# Designing a minibinder against lumazine synthase

## The starting design and how it sits

The starting design is a helical minibinder of 66 residues. Its target is 6,7-dimethyl-8-ribityllumazine synthase from Alphaproteobacteria, an enzyme of riboflavin biosynthesis.

Target sequence: MEKKILIINANYYQDISDRLVAGATNYLKENGIDYKVINVPGALEISSAINSIISNNTLNDNDIGFIAIGCVVRGETSHYDIVANESAAGLTQLSISKNIIVTNSILTVENKQQALDRSLDDTTNKGYHAAYACNLLLDIKNGKF

Starting binder: NRPPTFEDIEQLYARFREAAASGDPEADALAVELFRMIREFLATYSDTPDGKEANRIYFDASKYLN

The predicted pose of the binder on its target:
């Protein structure tokens, strides 16, 4: 089986998302896993982009995994809670209803420092962990446990 | 209970767009309801023409909140 992982990157906070993407791609390179990065404007768009990819393309479900990357920082508007909750709900719905592997590295934080702390250049990087989880879940889906 | 139809989504989307354009505080609640309705519809109909349009509506409405 040859895995391919699609990283769906919400790059609204580009400096954070670049660090998370680097963490994820570091894991994938270390493990010889093919990947592609696809950029979207914000966290809410991730589930819609995945649905579009699945609906408009013939994919081998057992070989394809998704990593959701983004950052939502509590700020000046009340939309933080809506964006955080609805983006997570979209990914959960895809996982359950479409039986796809999507792991979540959308940071939902009170400030930028928290996001920096979760996107360090080491294995504590949340993007790195999401890639590890995606690989593990693909193995489980394929009976490798 | 009846699952949402695409017509339900269109009606709610129209209400959302009007509220968003006028600055109505109900726009946030309408967006949340619209997202939930679309997710339910897409669970069954994502590969249909209506499903593809529902997904486009989701994408368009999500810009309001970003």
């Amino acid at each position: 089986m040859e895995k391919k992982i699609l990283i769906i990157n919400a790059n609204y906070y580009q400096d954070i998302s670049d660090r998370l993407v680097a963490g994820a791609t570091n894991y994938l390179k270390e493990n010889g896993i093919d990947y592609k990065v696809i950029n979207v404007p914000g966290a809410l768009e991730i589930s819609s982009a995945i649905n579009s990819i699945i609906s408009n393309n013939t994919l081998n479900d057992n070989d394809i995994g998704f990593i959701a990357i983004g950052c939502v920082v509590r700020g000046e508007t009340s939309h933080y809670d809506i964006v955080a909750n609805e983006s997570a709900a979209g990914l959960t719905q895809l996982s359950i209803s479409k039986n796809i592997i999507v792991t979540n590295s959308i940071l939902t934080v009170e400030n930028k420092q928290q996001a920096l702390d979760r996107s360090l250049d080491d294995t504590t990087n949340k993007g790195y962990h999401a890639a590890y989880a995606c690989n593990l879940l693909l193995d489980i889906k394929n009976g490798k446990f | 209970n009846r699952p949402p139809t695409f017509e339900d989504i269109e009606q709610l989307y129209a209400r959302f767009r009007e509220a968003a354009a006028s600055g109505d505080p109900e726009a946030d609640a309408l967006a949340v309801e619209l997202f939930r309705m679309i997710r339910e519809f897409l669970a069954t109909y994502s590969d249909t023409p209506d499903g593809k349009e529902a997904n486009r509506i989701y994408f368009d409405a999500s810009k309001y909140l970003n």

Every structure here, and every gain, loss or tie, is a computational estimate rather than a measurement.

The binder's second helix runs past the target's His79, Ile82, Glu86 and Gln93 toward Lys98. Its third helix and tail lie along the target's Leu44, Glu45, Ser48, Asn51 and Asn56. Each mutant is built on and compared with the baseline, the best design up to that point. Edited residues always belong to the binder.

## Polar contacts of helices 2 and 3

Is a mutant with Arg39 to Met and Asn55 to Lys a better, worse or equivalent binder? It is predicted to be far worse. Arg39 forms a salt bridge with the target's Glu86, while Asn55 hydrogen-bonds to the target's Ser48 and Asn51. The mutant cannot be placed reliably, so its contacts are unknown and neither edit can be blamed alone.

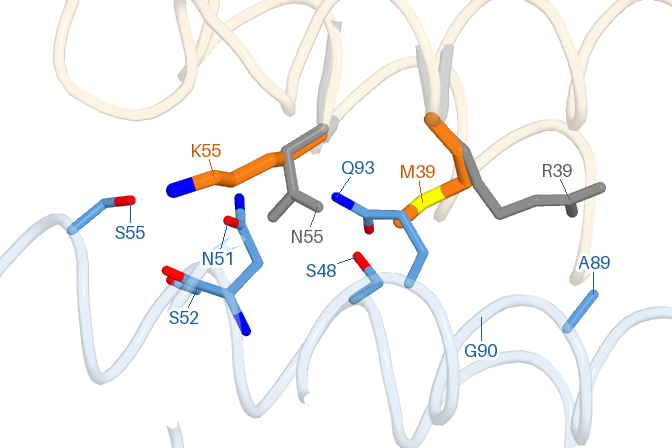
Asn55 to Lys and Arg39 to Met, laid onto the earlier pose near target Ser48, Asn51, Ala89 and Gln93, with old side chains gray, new ones orange and target residues blue. Only one of the repeated predictions is pictured each time, with dashes for its possible hydrogen bonds; the text goes by what most predictions agree on, which may be fewer bonds.

True or false: Asn55 to Ser would favor binding? False; it is predicted to weaken binding. Serine keeps a hydrogen bond to the target's Asn51 but gives up those to Ser48, probably because it is too short to span both. Binder Ser46 also loses its bond to target Ser55, although Arg39 gains bonds to target Gln93.

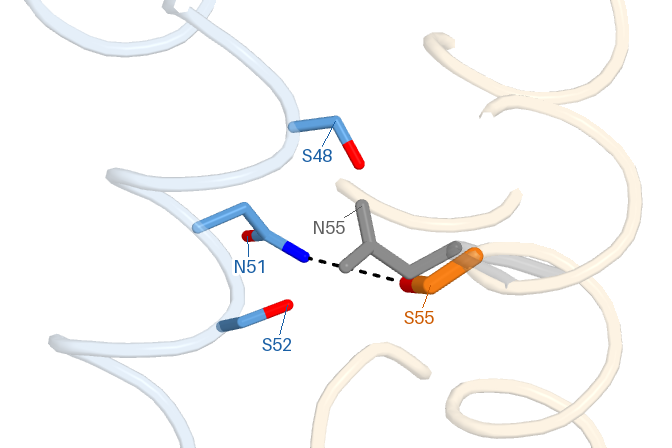
Asn55 to Ser, beside target Ser48, Asn51 and Ser52.

What do Lys52 to Asn and Asn66 to Ile together mean for binding? Predicted binding is reduced. Position 52 loses its hydrogen bond to the target's Asn56. Position 66 trades a hydrogen bond to the target's Glu45 for nonpolar contact with Tyr12 and Pro41. Either lost bond could matter.

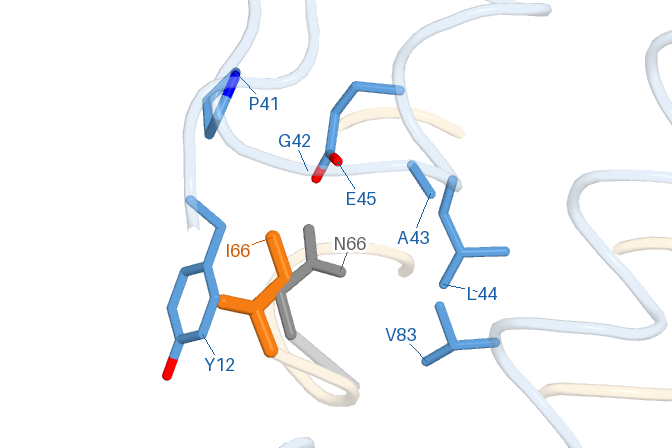
Asn66 to Ile, near target Tyr12, Pro41 and Glu45.

## Helix 3 and the tail

Does the Ser62 to Asn mutant gain or lose affinity? Its predicted affinity falls sharply. Ser62 nestles against the target's Leu44 and hydrogen-bonds to Glu45, whereas the mutant has no dependable modelled position. There may be too little room for a larger side chain.

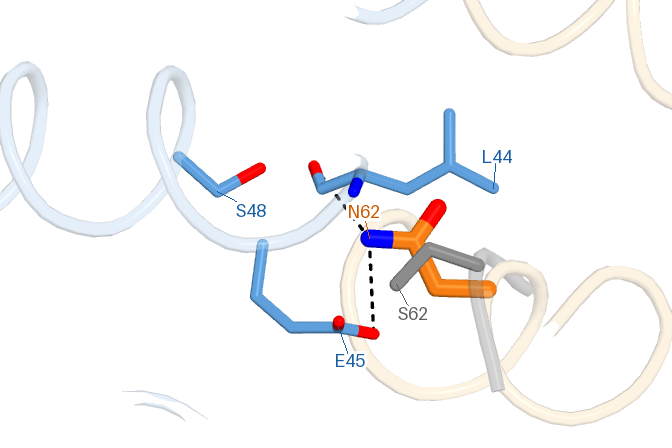
Ser62 to Asn, near target Leu44, Glu45 and Ser48.

Should Asn66 to Arg be a priority when choosing binders to make? Yes; predicted binding rises. The hydrogen bond to the target's Glu45 becomes a salt bridge, and the longer side chain rests against Pro41. Charge pairing probably helps, even as binder Ser62 exchanges its bond to Glu45 for simple packing. Arg66 joins the baseline.

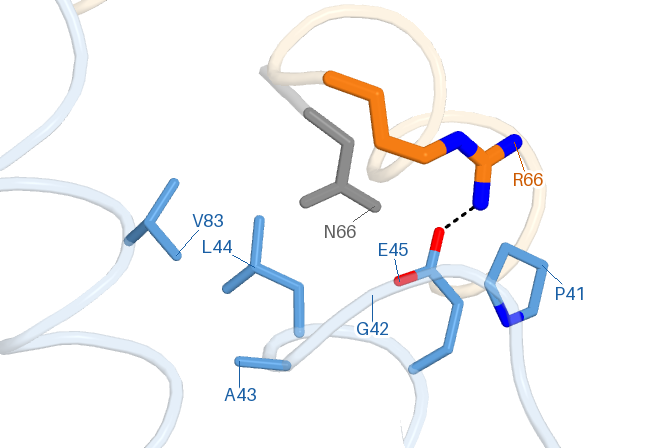
Asn66 to Arg, near target Pro41 and Glu45.

Is the Asn55 to Arg mutant at least as good as the baseline? No; it is predicted to fall far short. Arginine still bonds to the target's Asn51 and lies against Ser52, but it abandons Ser48, and binder Lys52 lets go of target Asn56. A long, charged side chain seems ill suited to this cluster of small, neutral partners.

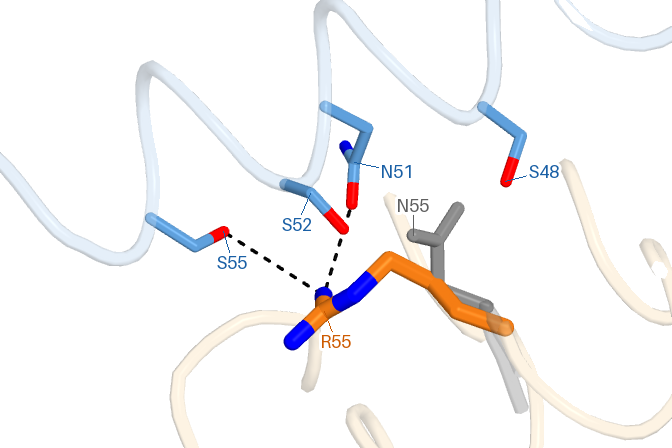
Asn55 to Arg, beside target Ser48, Asn51 and Ser52.

Does Phe59 to Asp make a better, worse or equivalent binder? The prediction is a better one. A hydrophobic ring against the target's charged Glu45 gives way to a carboxylate that hydrogen-bonds to Ser48. Binder Tyr58 now leans on target Leu44 and bonds to its backbone, while Asn55 sheds some contacts with target Ser48 and Asn51 and gains a bond to Ser52. The gain may come from this whole rearrangement, and Asp59 is carried forward.

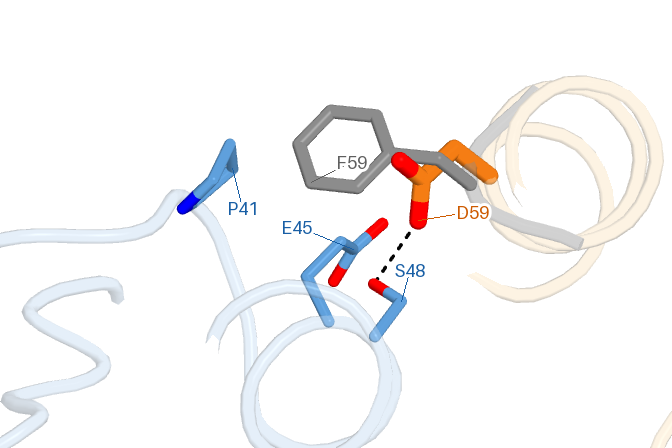
Phe59 to Asp, near target Pro41, Glu45 and Ser48.

Is it true that Leu65 to Gly would favor binding? No; binding is expected to weaken. Leucine fits among the target's Leu44, His79 and Ile82, a patch that glycine only grazes. Binder Tyr58 also loses its hold on target Leu44 and Ser48, and Asp59 comes near the like-charged target Glu45. The leucine probably steadies this stretch of helix as well as burying nonpolar surface.

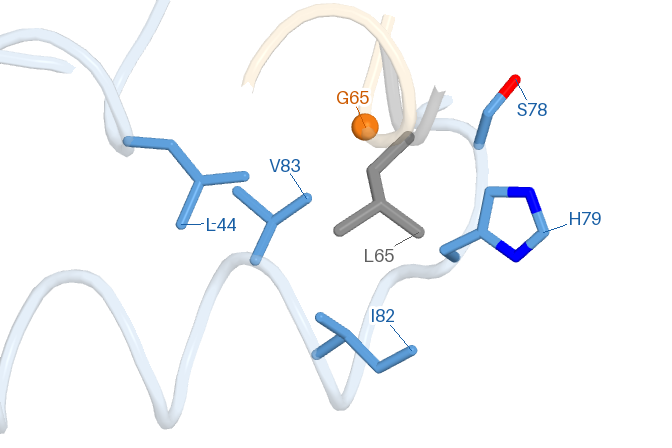
Leu65 to Gly, near target Leu44, His79 and Ile82.

## Around the target's His79 and Glu86, and along helix 3

How does binding respond to Val32 to Phe combined with Lys52 to His? It is predicted to drop greatly. Valine sits against the target's Ile82, but the larger phenylalanine finds no lasting contact, and binder Phe35 meets Ile82 instead. Histidine merely brushes target Ser55 and lacks lysine's bond to Asn56. The two effects cannot be separated.

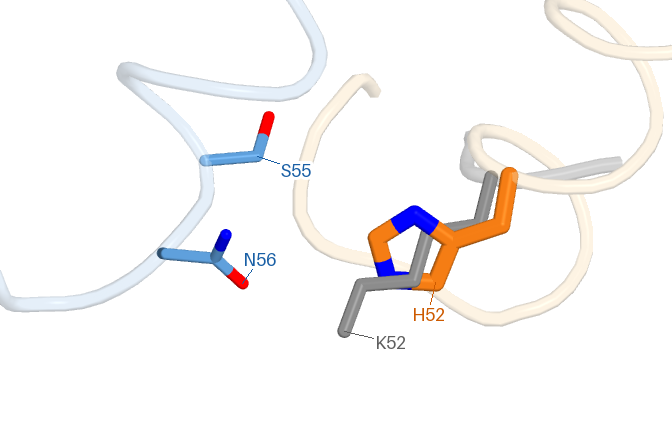
Lys52 to His, near target Ser55 and Asn56.

Does Tyr64 to His gain or lose affinity? Neither; predicted affinity is about the same. Both rings only skim the target's His79, so this position appears to contribute little. The baseline keeps Tyr64.

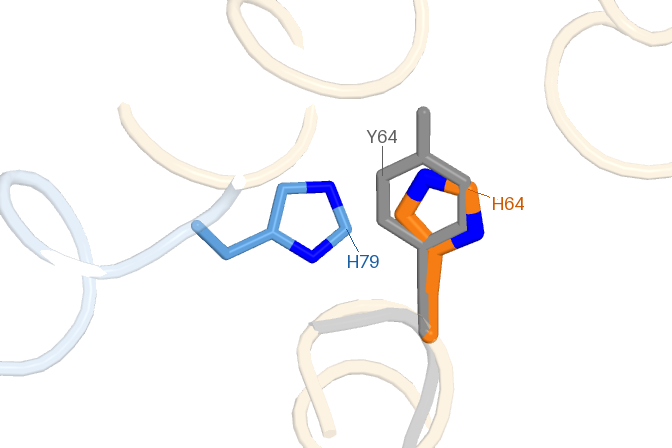
Tyr64 to His, near target His79.

Does Arg39 to Tyr deserve priority? No; predicted binding falls. Tyrosine lies over the target's Ala89, Gly90 and Gln93 and bonds to the backbone of Glu86, but cannot pair with its charge. Binder Arg36 takes up a salt bridge to Glu86, apparently without making up the loss.

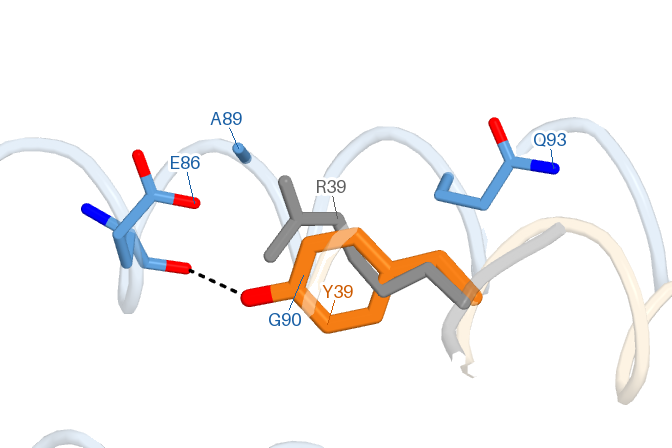
Arg39 to Tyr, near target Glu86, Ala89, Gly90 and Gln93.

Does Lys63 to Gln at least equal the baseline? Yes, it roughly matches it in predicted binding. Either residue has only glancing contact with the target's Glu45, which may be why removing the charge matters little. The baseline keeps Lys63.

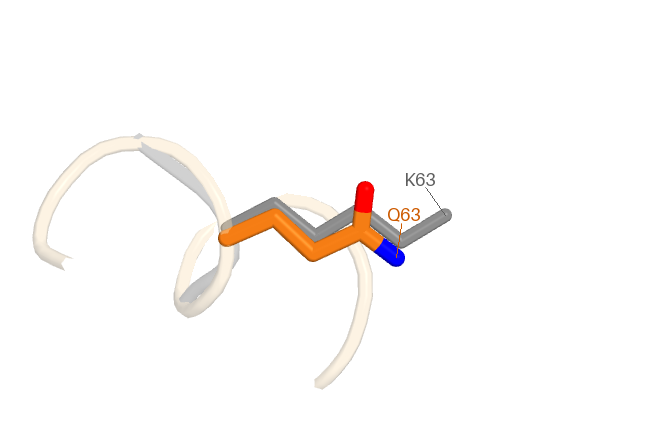
Lys63 to Gln, with no target residue close enough to be drawn.

Is a mutant with Asp28 to Leu and Ser46 to Thr better, worse or equivalent? It is a worse binder in the prediction. Leucine touches the target's His79 and Ile82 but cannot make aspartate's hydrogen bond to His79. Threonine preserves serine's bond to target Lys98. Binder Asp47 and Asn55 also lose bonds to target Ser55 and Asn51, respectively, so no single cause stands out.

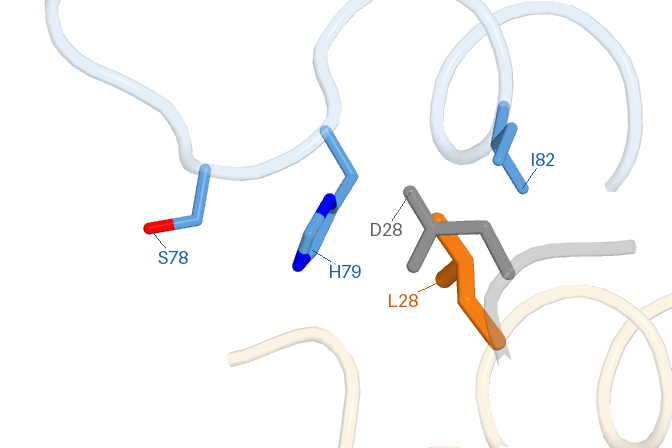
Asp28 to Leu, near target Ser78, His79 and Ile82.

## The tail and the target's Asn51 and Lys98

True or false: Arg66 to Tyr would favor binding? False; predicted binding is essentially unaffected. Arginine, by now touching the target's Tyr12 as well as Pro41, has its salt bridge to Glu45. Tyrosine instead hydrogen-bonds to target Glu45 and the backbone of Ala43 and Leu44, and spreads from Tyr12 to Val83. These contacts seem to compensate for the missing charge, and Arg66 stays.

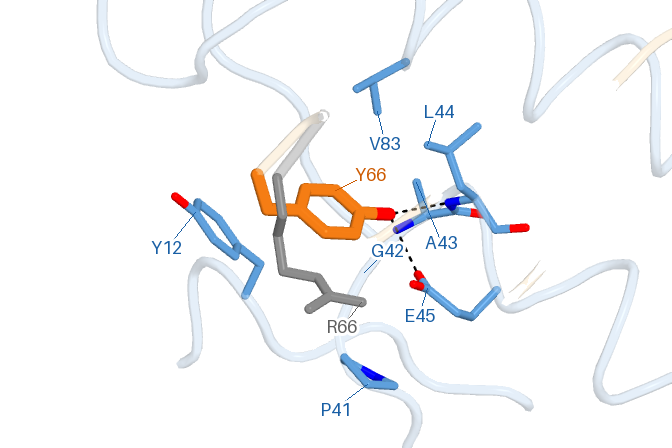
Arg66 to Tyr, among target Tyr12, Ala43, Leu44, Glu45 and Val83.

What is the consequence of Ala43 to Arg together with Arg66 to Leu? Computed binding is reduced. Position 43 keeps its backbone bond to the target's Lys98 and adds contact with Gln93. Leucine touches target Pro41 but loses Tyr12 and the Glu45 salt bridge. As with Ile66, a missing polar link to Glu45 is a plausible cause, though neither edit is tested alone.

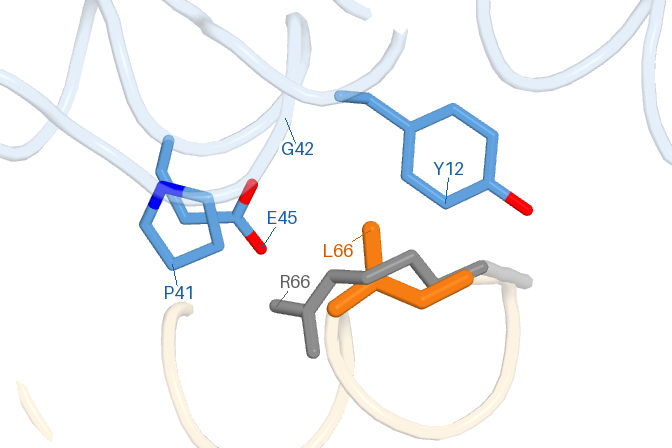
Arg66 to Leu, near target Tyr12, Pro41 and Glu45.

Does Asn55 to Gln gain or lose affinity? It is predicted to lose affinity. Like asparagine, glutamine bonds to the target's Asn51, Ser52 and the backbone of Ser48, and it adds another bond to Ser48. However, its packing against Ser48 disappears, as does the bond from binder Lys52 to target Asn56. The extra methylene may disturb the fit.

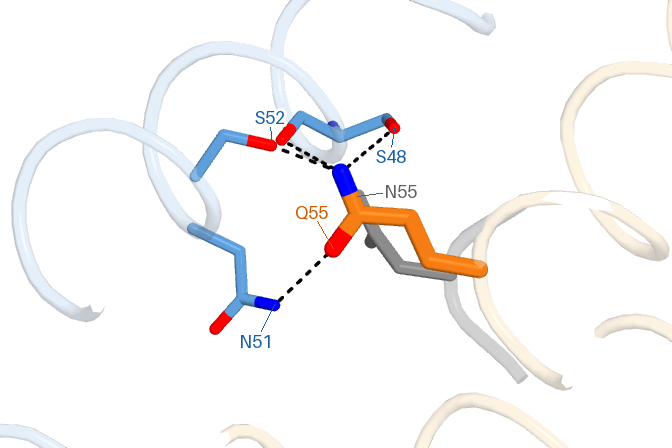
Asn55 to Gln, beside target Ser48, Asn51 and Ser52.

Should a mutant with Tyr13 to Phe and Leu42 to Glu be prioritized? Yes; binding is predicted to rise. Glutamate keeps leucine's backbone bond to the target's Lys98 and adds a hydrogen bond to Asn51, while binder Asn55 loses its bond to target Ser52. Neither ring at position 13, in helix 1, has steady contact with the target. The new bond is a plausible explanation, but an indirect effect of Phe13 cannot be excluded. Both edits enter the baseline.

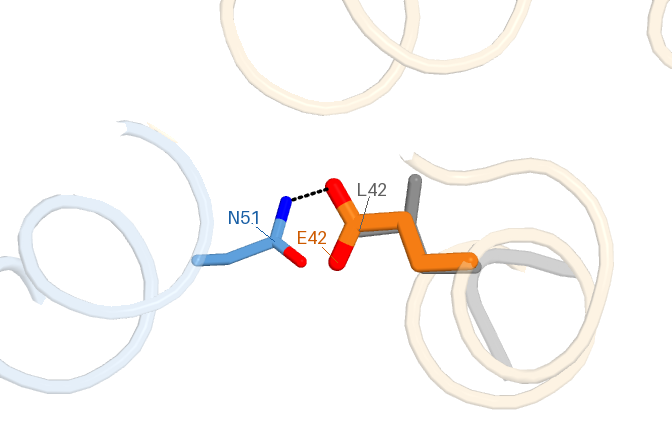
Leu42 to Glu, beside target Asn51.

## What this target wants from a binder

The best design overall carries Tyr13 to Phe, Leu42 to Glu, Phe59 to Asp and Asn66 to Arg. It is predicted to bind far better than the start, with a confidently modelled interface.

Final binder: NRPPTFEDIEQLFARFREAAASGDPEADALAVELFRMIREFEATYSDTPDGKEANRIYDDASKYLR

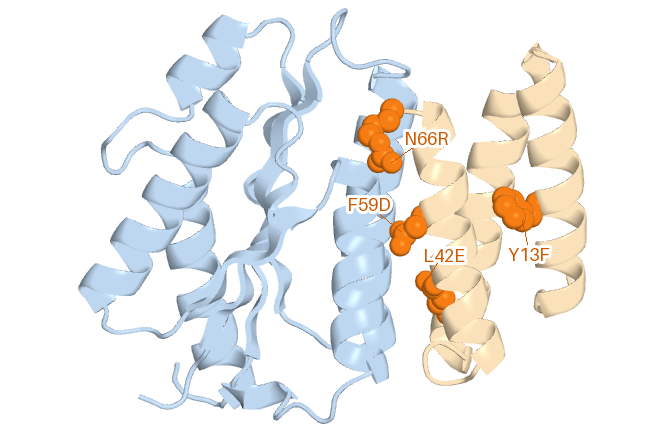
The final complex, with the target pale blue, the binder pale orange and side chains that differ from the start as orange spheres.

The predictions favor a nonpolar patch bordered by well-matched polar groups. Binder Val32, Phe35, Tyr58 and Leu65 cover the target's Leu44 and Ile82, with a small serine at position 62. Arg39 pairs with target Glu86, and position 66 does best with arginine or tyrosine engaging target Glu45.

Along the target's Ser48 and Asn51, the predictions favor asparagine at binder position 55 over every replacement tried, aspartate over phenylalanine at 59, and possibly glutamate at 42. The bonds from binder Asp28 to target His79 and from Lys52 to target Asn56 look worth keeping, though those positions change only in paired edits. Positions 63 and 64 tolerate the substitutions tried.

The predictions disfavor enlarging Ser62, stripping away Leu65, trading Arg39 for a neutral ring and, less certainly, placing a purely aliphatic side chain at 66. Extra contacts alone do not ensure better predicted binding.